# Substitutions in a nanobody against an archaeal Roadblock/LAMTOR2 protein

The target was a Roadblock/LAMTOR2 domain-containing protein from Archaea. Its site combined a largely hydrophobic helical surface with neighbouring strands and a short polar loop.

Target sequence: MEATCMPRKKKTVQNLAAVTEPLTVETSTNDLRARLDEIKAYDSVIGYILRNSTSAAIDLKDPTKIIDYAILSSSALDASQKMSELFNLGDVKDIIVEGKDVKVLSLTVDENKISVFMEKNADCGKILKKLRVA

Starting nanobody (VHH) sequence: QVQLVESGGGLVQAGDSLRLSCAASGRTGLILELGWFRQAPGKERERVASIVNIGGGTDYADSVKGRFTISRDNAKRTLYLQMNTLKPEDTAVYYCAARDFDLNDYWGQGTQVTVSS

Predicted structure:
């Protein structure tokens, strides 16, 4: 199939009622969601995506960026898996991608795929420590 | 795995309205974006309208702005395309499509819309 299913995202007007609402997440992961909500309160954090095999939650301040950030999150996770396969690295613990305005930290905790979006100068170590506390 | 089934196509006259429906089943909680595409004979498939599953942001092809409206009913897991003021150039097979968070694409089998002059 030559064309993609969905167009590249263009700026669009959003429904006001749904702008800040995350997707429903069915979880035994209430503790992980709570940690992400604490992390979101950090000044440098823009938002997060949390997903597992059945559901996803997104909490981003700018809803016009949802598609772009979802693509960034999925691409980072896919790249880390491909690099692990190519170089026989085993399970990749996390991946950090830094662009001109935004940094994304992506990792898997149990069966949950997480991406945290932040300003470039944010402290990824602090965020990782918060997410990996057992 | 997401399954999509379109309905509501048919033969109508120019100026008429038609509403397409798309029933979604399977792992619909992981859908990132939904949309309608169409393909006329001898032409490439083109995007008609799309909607972001969270937030409800919409986007439309220039050729259908003001005439078509995309919407969804999450309780029914159904995507709609309201097509008003139909023109012969709207004649095509219309496909429902979904993209999940892993960027996998899912397609329905399509429904024919024919607009006679």
């Amino acid at each position: 199939m030559e064309a993609t299913c969905m167009p590249r995202k263009k700026k669009t007007v959003q429904n006001l009622a749904a702008v800040t609402e995350p997707l429903t997440v069915e979880t035994s992961t209430n503790d992980l969601r709570a940690r992400l909500d604490e992390i979101k309160a950090y000044d440098s954090v823009i938002g997060y995506i949390l997903r597992n095999s059945t559901s996803a939650a997104i909490d981003l301040k700018d809803p016009t960026k949802i598609i772009d950030y979802a693509i960034l999150s999925s691409s980072a996770l896919d790249a880390s898996q491909k690099m692990s396969e190519l170089f026989n690295l085993g399970d990749v613990k996390d991946i950090i991608v830094e662009g001109k305005d935004v940094k994304v930290l992506s990792l898997t905790v149990d069966e949950n795929k997480i991406s945290v979006f932040m300003e470039k100068n944010a402290d990824c170590g602090k965020i990782l420590k918060k997410l990996r506390v057992a | 795995q997401v399954q999509l089934v379109e309905s509501g196509g048919g033969l109508v006259q120019a100026g008429d309205s038609l509403r397409l429906s798309c029933a979604a089943s399977g792992r619909t909680g992981l859908i990132l974006e939904l949309g309608w595409f169409r393909q006329a004979p001898g032409k490439e498939r083109e995007r008609v309208a799309s909607i972001v599953n969270i937030g409800g942001g919409t986007d439309y092809a220039d050729s259908v702005k003001g005439r078509f409206t995309i919407s969804r009913d999450n309780a029914k897991r159904t995507l709609y395309l309201q097509m008003n003021t139909l023109k012969p150039e709207d004649t095509a097979v219309y496909y429902c499509a979904a993209r999940d968070f892993d960027l996998n694409d899912y397609w329905g089998q399509g429904t024919q819309v024919t607009v006679s002059s």

All structures were computed, so every binding effect described here is a prediction, not a measurement. Residues are numbered sequentially along each chain, not by an antibody scheme.

The target's helical surface comprised P63, T64, I66, I67, A70, I71 and S74; its strands supplied R51, A56 and I58, and the loop ran from N52 to S55. The starting binder met the site with all three complementarity-determining regions (CDRs), while its framework touched the target's N-terminal segment. Each variant was made from the best design so far, the incumbent, and compared with it.

(1) R27I replaced a CDR1 arginine that only grazed target S53. The variant was predicted to come out ahead of the starting design and became the incumbent. I27 made no stable target contact. Elsewhere, binder F37 exchanged target C5 for P7, and binder L30 lost target S53. These contacts did not explain the gain.

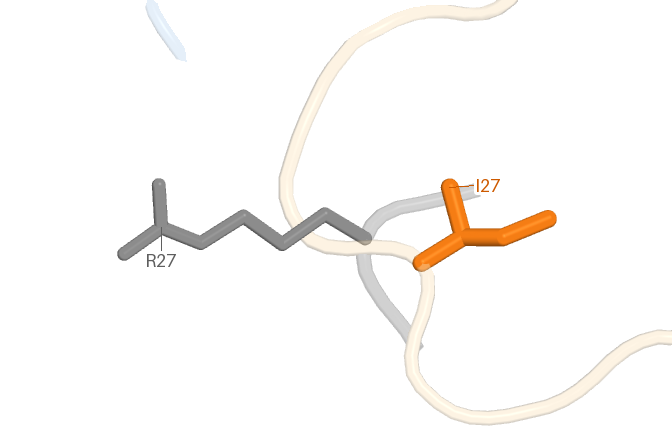
R27I, with the old side chain gray and the new one orange; target residues, blue in other close-ups, are too distant to be drawn. Here and below, any dashes link polar atoms that lie close in one sampled model; the discussion ignores those that don't recur across predictions.

(2) F101L changed a CDR3 phenylalanine that lay against target R51, A56, I58 and A70 and made a backbone hydrogen bond to S74. The model suggested that it severely hindered recognition of the target, and the incumbent stayed. No reliable binding pose emerged. In this background, the aromatic ring may have been needed to seat the binder between strands and helix.

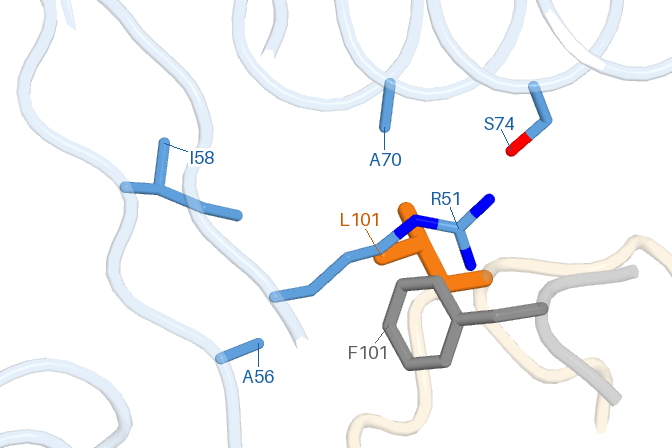
F101L with target R51, A56, I58, A70 and S74.

(3) E33Q removed the charge of a CDR1 glutamate that contacted target M6 and I67. Introduced into this binder, it was about neutral for predicted binding and was not retained. Q33 kept I67, but the pose shifted, and binder residues 33, 37 and 99 lost their contacts with target M6, as did F37 with target P7. Neither the charge nor these contacts appeared essential.

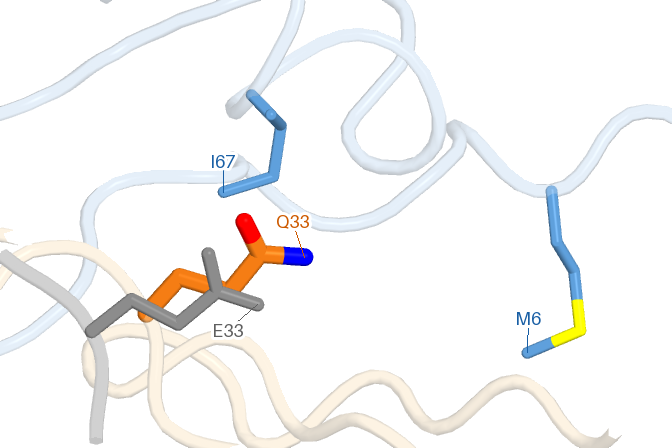
E33Q with target M6 and I67.

(4) L103W enlarged a CDR3 leucine that rested on target I71 and S74. The target was expected to find this variant a far looser partner, and leucine was kept. The model could not place the binder with confidence. The indole was possibly too bulky for the space beside the helix.

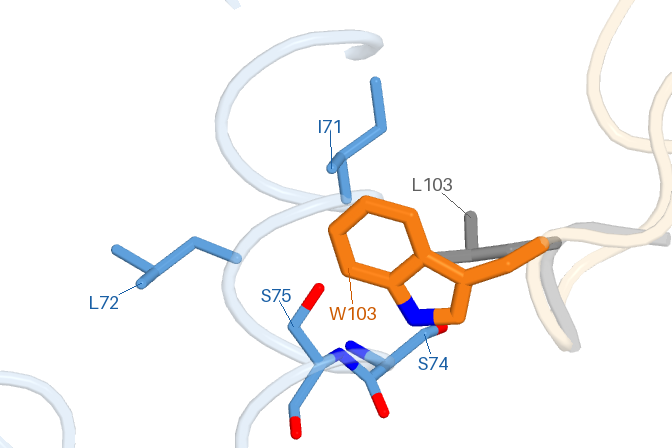
L103W, overlaid on the earlier pose, with target I71, L72, S74 and S75.

(5) E33M put a nonpolar side chain in place of the CDR1 glutamate touching target M6 and I67. It was predicted to fall behind the incumbent and was dropped. M33 kept I67 in a shifted pose and the variant lost the same contacts as E33Q, so those losses did not explain the difference. The position may prefer a polar tip, which glutamate and glutamine share.

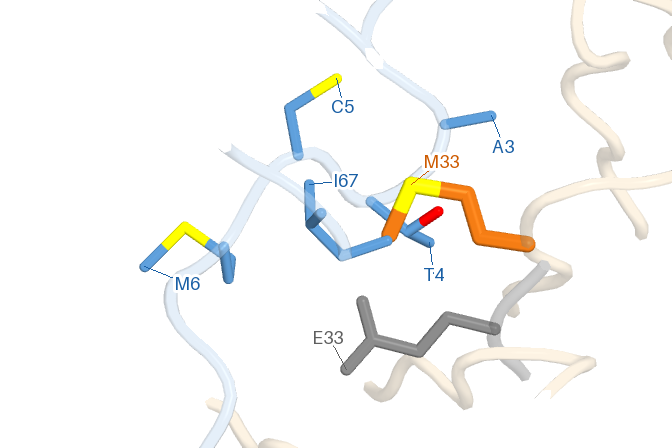
E33M with target A3, T4, C5, M6 and I67.

(6) L34M+I54F changed a CDR1 leucine without stable target contacts and a CDR2 isoleucine that touched target I58. The model suggested that the pair enhanced recognition, and both were carried forward. F54 covered target A56 as well as I58, while M34 still made no lasting contact. The pose shifted, bringing binder I27, L30 and F101 against target T54, S53 and I49, respectively; binder L30 lost target A56, and binder E33 and F37 lost target M6. Broader coverage of the strands by the ring was a plausible cause, but neither substitution was tested alone.

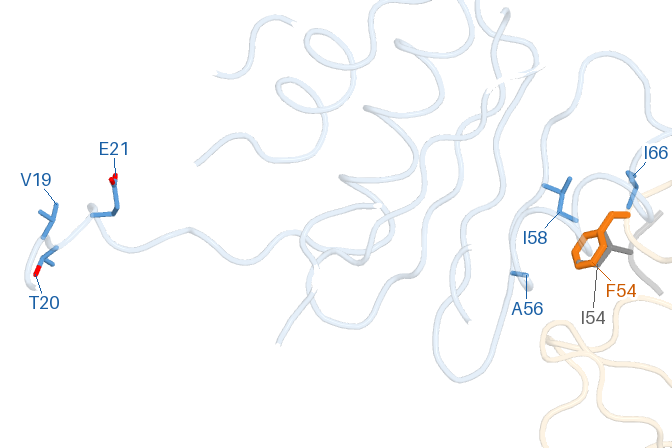
I54F with target V19, T20, E21, A56, I58 and I66.

(7) G57P replaced a CDR2 glycine that had no persistent contact with the target. In this binder it was a predicted improvement for binding, and it joined the incumbent. P57 settled against target T64 on the helical surface. Proline probably added a small packing surface and may also have stiffened the loop.

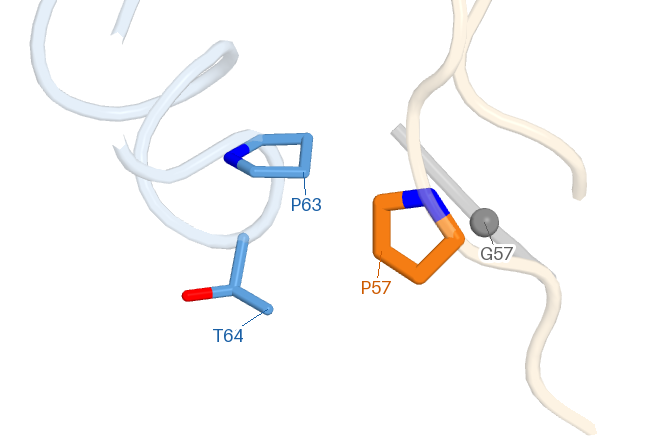
G57P with target P63 and T64.

(8) L32Y introduced an aromatic ring at a CDR1 leucine that sat on target I67 and A70. The modelled variant was a looser partner for the target and was set aside. Y32 touched the same residues, but the pose moved, and binder L103 gained target S74. The larger, hydroxyl-bearing ring presumably fitted this nonpolar patch less well than leucine.

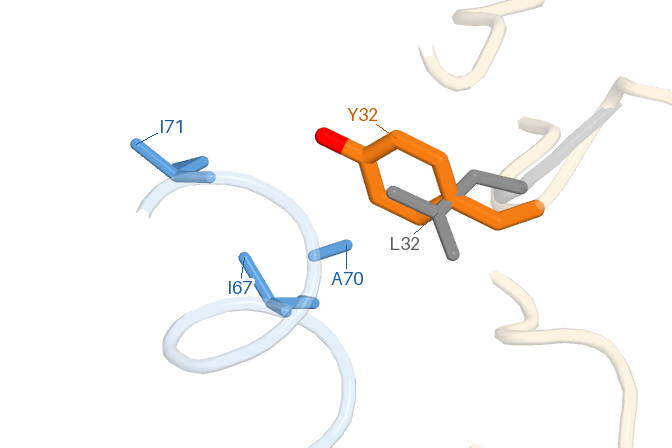
L32Y with target I67, A70 and I71.

(9) I27R restored the original arginine in CDR1, where isoleucine now touched target T54. The variant was expected to come out roughly level with the incumbent, which kept I27. R27 formed a hydrogen bond to the backbone of target S53, the pose shifted, and binder L103 lost target I71. The polar contact may have offset the lost packing; isoleucine's earlier advantage apparently depended on the surrounding sequence.

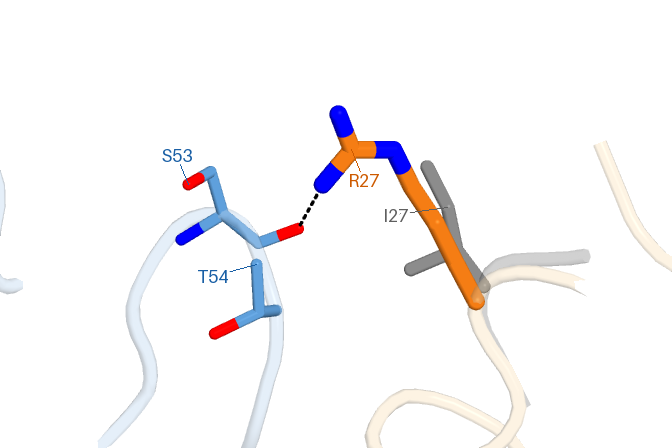
I27R with target S53 and T54.

(10) G56H added a side chain to a CDR2 glycine that lightly brushed target P63 and I66. The model indicated greatly hindered recognition, so glycine remained. H56 found no stable partner. In the shifted pose, binder I27, L30 and V52 lost target T54, S53 and I66, respectively, although binder D102 gained a salt bridge to target K113 and binder L103 reached target S74. Glycine probably allowed a close approach or backbone conformation that histidine could not.

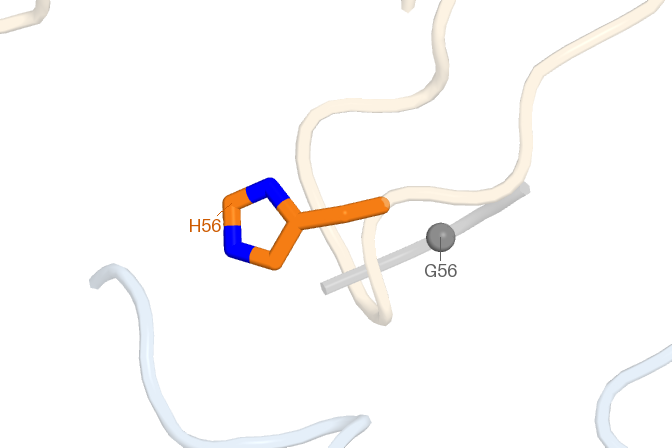
G56H, with no target residue near enough to be drawn.

(11) L103I moved the branch point of the CDR3 leucine, which at this stage contacted target I71. The substitution was essentially neutral for computed binding and was not adopted. The pose shifted, leaving I103 in only light contact with target I71 and S74. Taken with L103W, this suggested that moderate size mattered more here than exact shape.

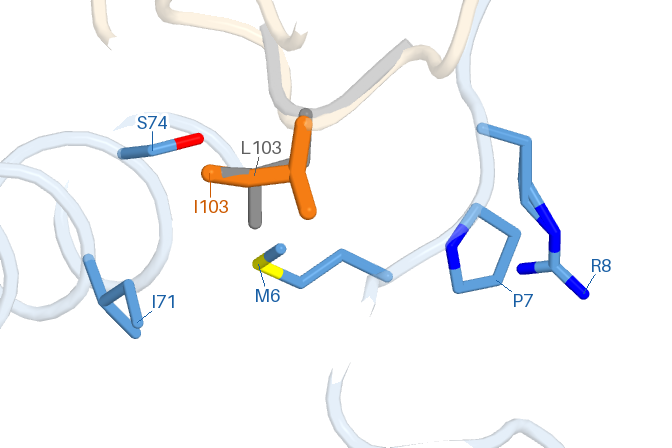
L103I with target M6, P7, R8, I71 and S74.

(12) F54R placed a positive charge where the CDR2 phenylalanine covered target A56 and I58. The target was predicted to find this binder a much looser partner, and the incumbent stood. The binder took a different pose, with R54 only skimming target V19 and T20. A charged group is costly to bury and was probably a poor match for the hydrophobic strand patch.

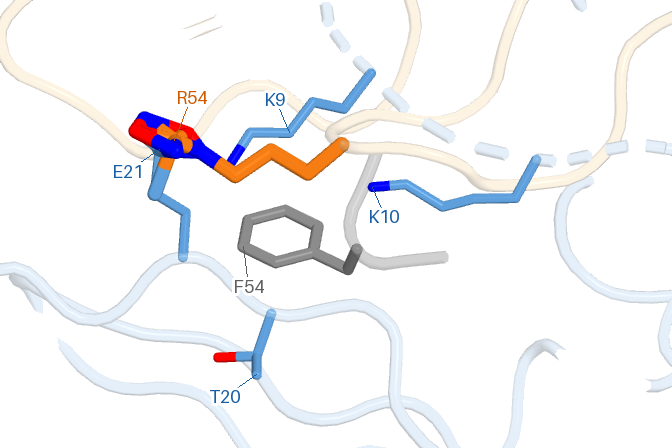
F54R with target K9, K10, T20 and E21.

(13) L30W+D102L changed the CDR1 leucine lying along target S53, T54 and S55 and the CDR3 aspartate that formed a salt bridge with target R51. The pair was predicted to finish far behind the incumbent, and neither was kept. In a shifted pose, W30 retained the loop contacts and added target N52, including a hydrogen bond to its backbone, whereas L102 had no lasting contact. Loss of the salt bridge, the bulk of tryptophan or both could have been responsible.

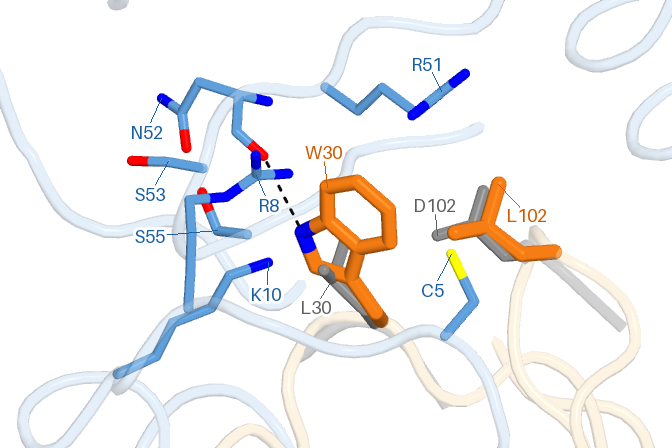
L30W+D102L with nearby target residues, including R51, N52, S53 and S55.

(14) L30I exchanged the same CDR1 leucine, on target S53, T54 and S55, for its isomer. The model suggested that this strongly impaired recognition, and L30 stayed. As the pose shifted, I30 contacted target T54, S55 and A56 but no longer S53, and binder I27 lost target T54. Branching next to the backbone may have disturbed the fit of CDR1 along the target loop.

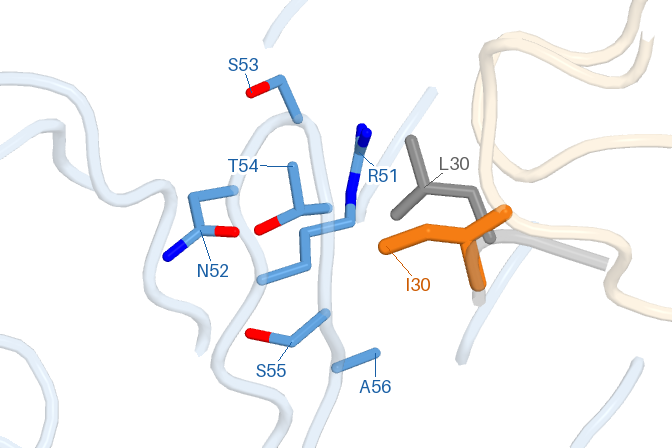
L30I with target R51, N52, S53, T54, S55 and A56.

(15) F54G removed the CDR2 side chain that lay over target A56 and I58. Introduced into the incumbent, it was a large setback for predicted binding and was discarded. G54 made no stable contact, and the binder adopted a different pose. Like F54R, this implied that a hydrophobic side chain here helped hold the binder in place.

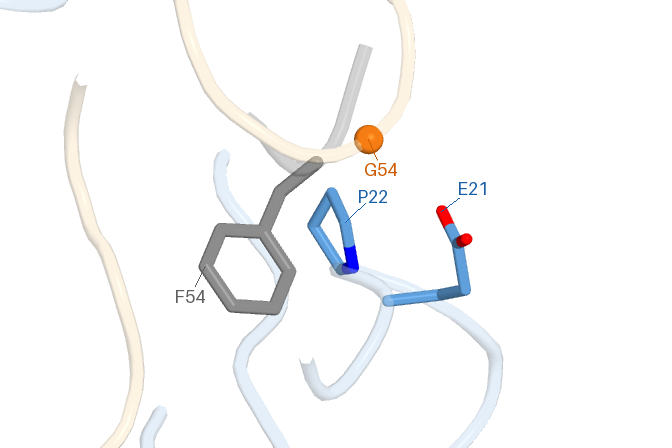
F54G with target E21 and P22.

(16) F101L was made again, now with the CDR3 phenylalanine contacting target I49, R51, A56, I58 and A70 and making its backbone hydrogen bond to S74. The target was expected to find this variant a tighter partner, and it became the incumbent. L101 only grazed target R51, A56, I58, A70 and S74, but the shifted pose brought binder L30 against target R51 and binder L103 against target S74. This design differed from variant 2 only by L34M+I54F and G57P. Those substitutions may have anchored the binder enough for a smaller residue at 101 to let its neighbours settle closer.

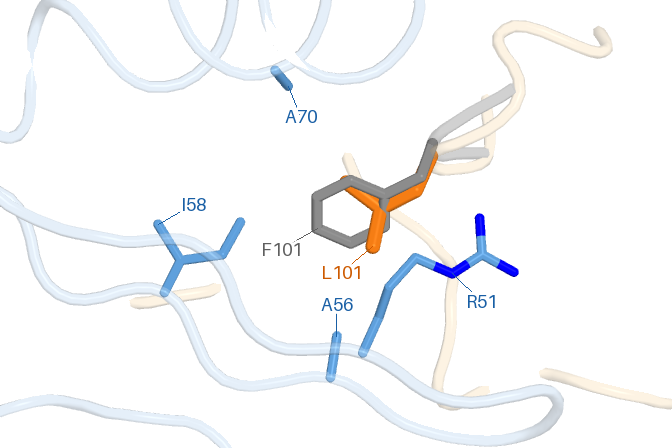
F101L with target R51, A56, I58 and A70.

The best design overall was variant 16, carrying R27I+L34M+I54F+G57P+F101L. It was predicted to bind far better than the starting nanobody, and its interface was modelled with confidence.

Final sequence: QVQLVESGGGLVQAGDSLRLSCAASGITGLILEMGWFRQAPGKERERVASIVNFGGPTDYADSVKGRFTISRDNAKRTLYLQMNTLKPEDTAVYYCAARDLDLNDYWGQGTQVTVSS

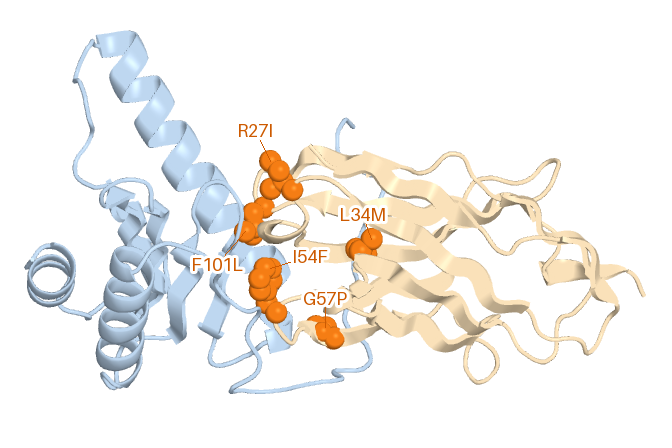
The final complex, with the target pale blue, the binder pale orange and side chains that differ from the start shown as orange spheres.

Overall, the predictions favored a mostly hydrophobic interface with closely fitted side chains. On the target's strands, they favored binder F54 over A56 and I58, introduced together with M34. Along the target's loop, they favored leucine at binder position 30, where even isoleucine was costly. On the helical surface, they favored binder L32 against target I67 and A70, binder P57 against target T64, and a medium aliphatic residue at binder position 103 beside target I71 and S74. Binder V52 on target I66 and I67, and the salt bridge from binder D102 to target R51, also formed part of the interface, although neither was tested in isolation.

Elsewhere in the binder, the predictions favored glycine at 56 and glutamate or glutamine at 33, while position 27 accepted isoleucine or arginine in the later background. They disfavored arginine or glycine at 54, histidine at 56, methionine at 33, large aromatic rings at 32 and 103, and L30W+D102L. At 101, they favored phenylalanine in the early background and leucine once M34, F54 and P57 were in place.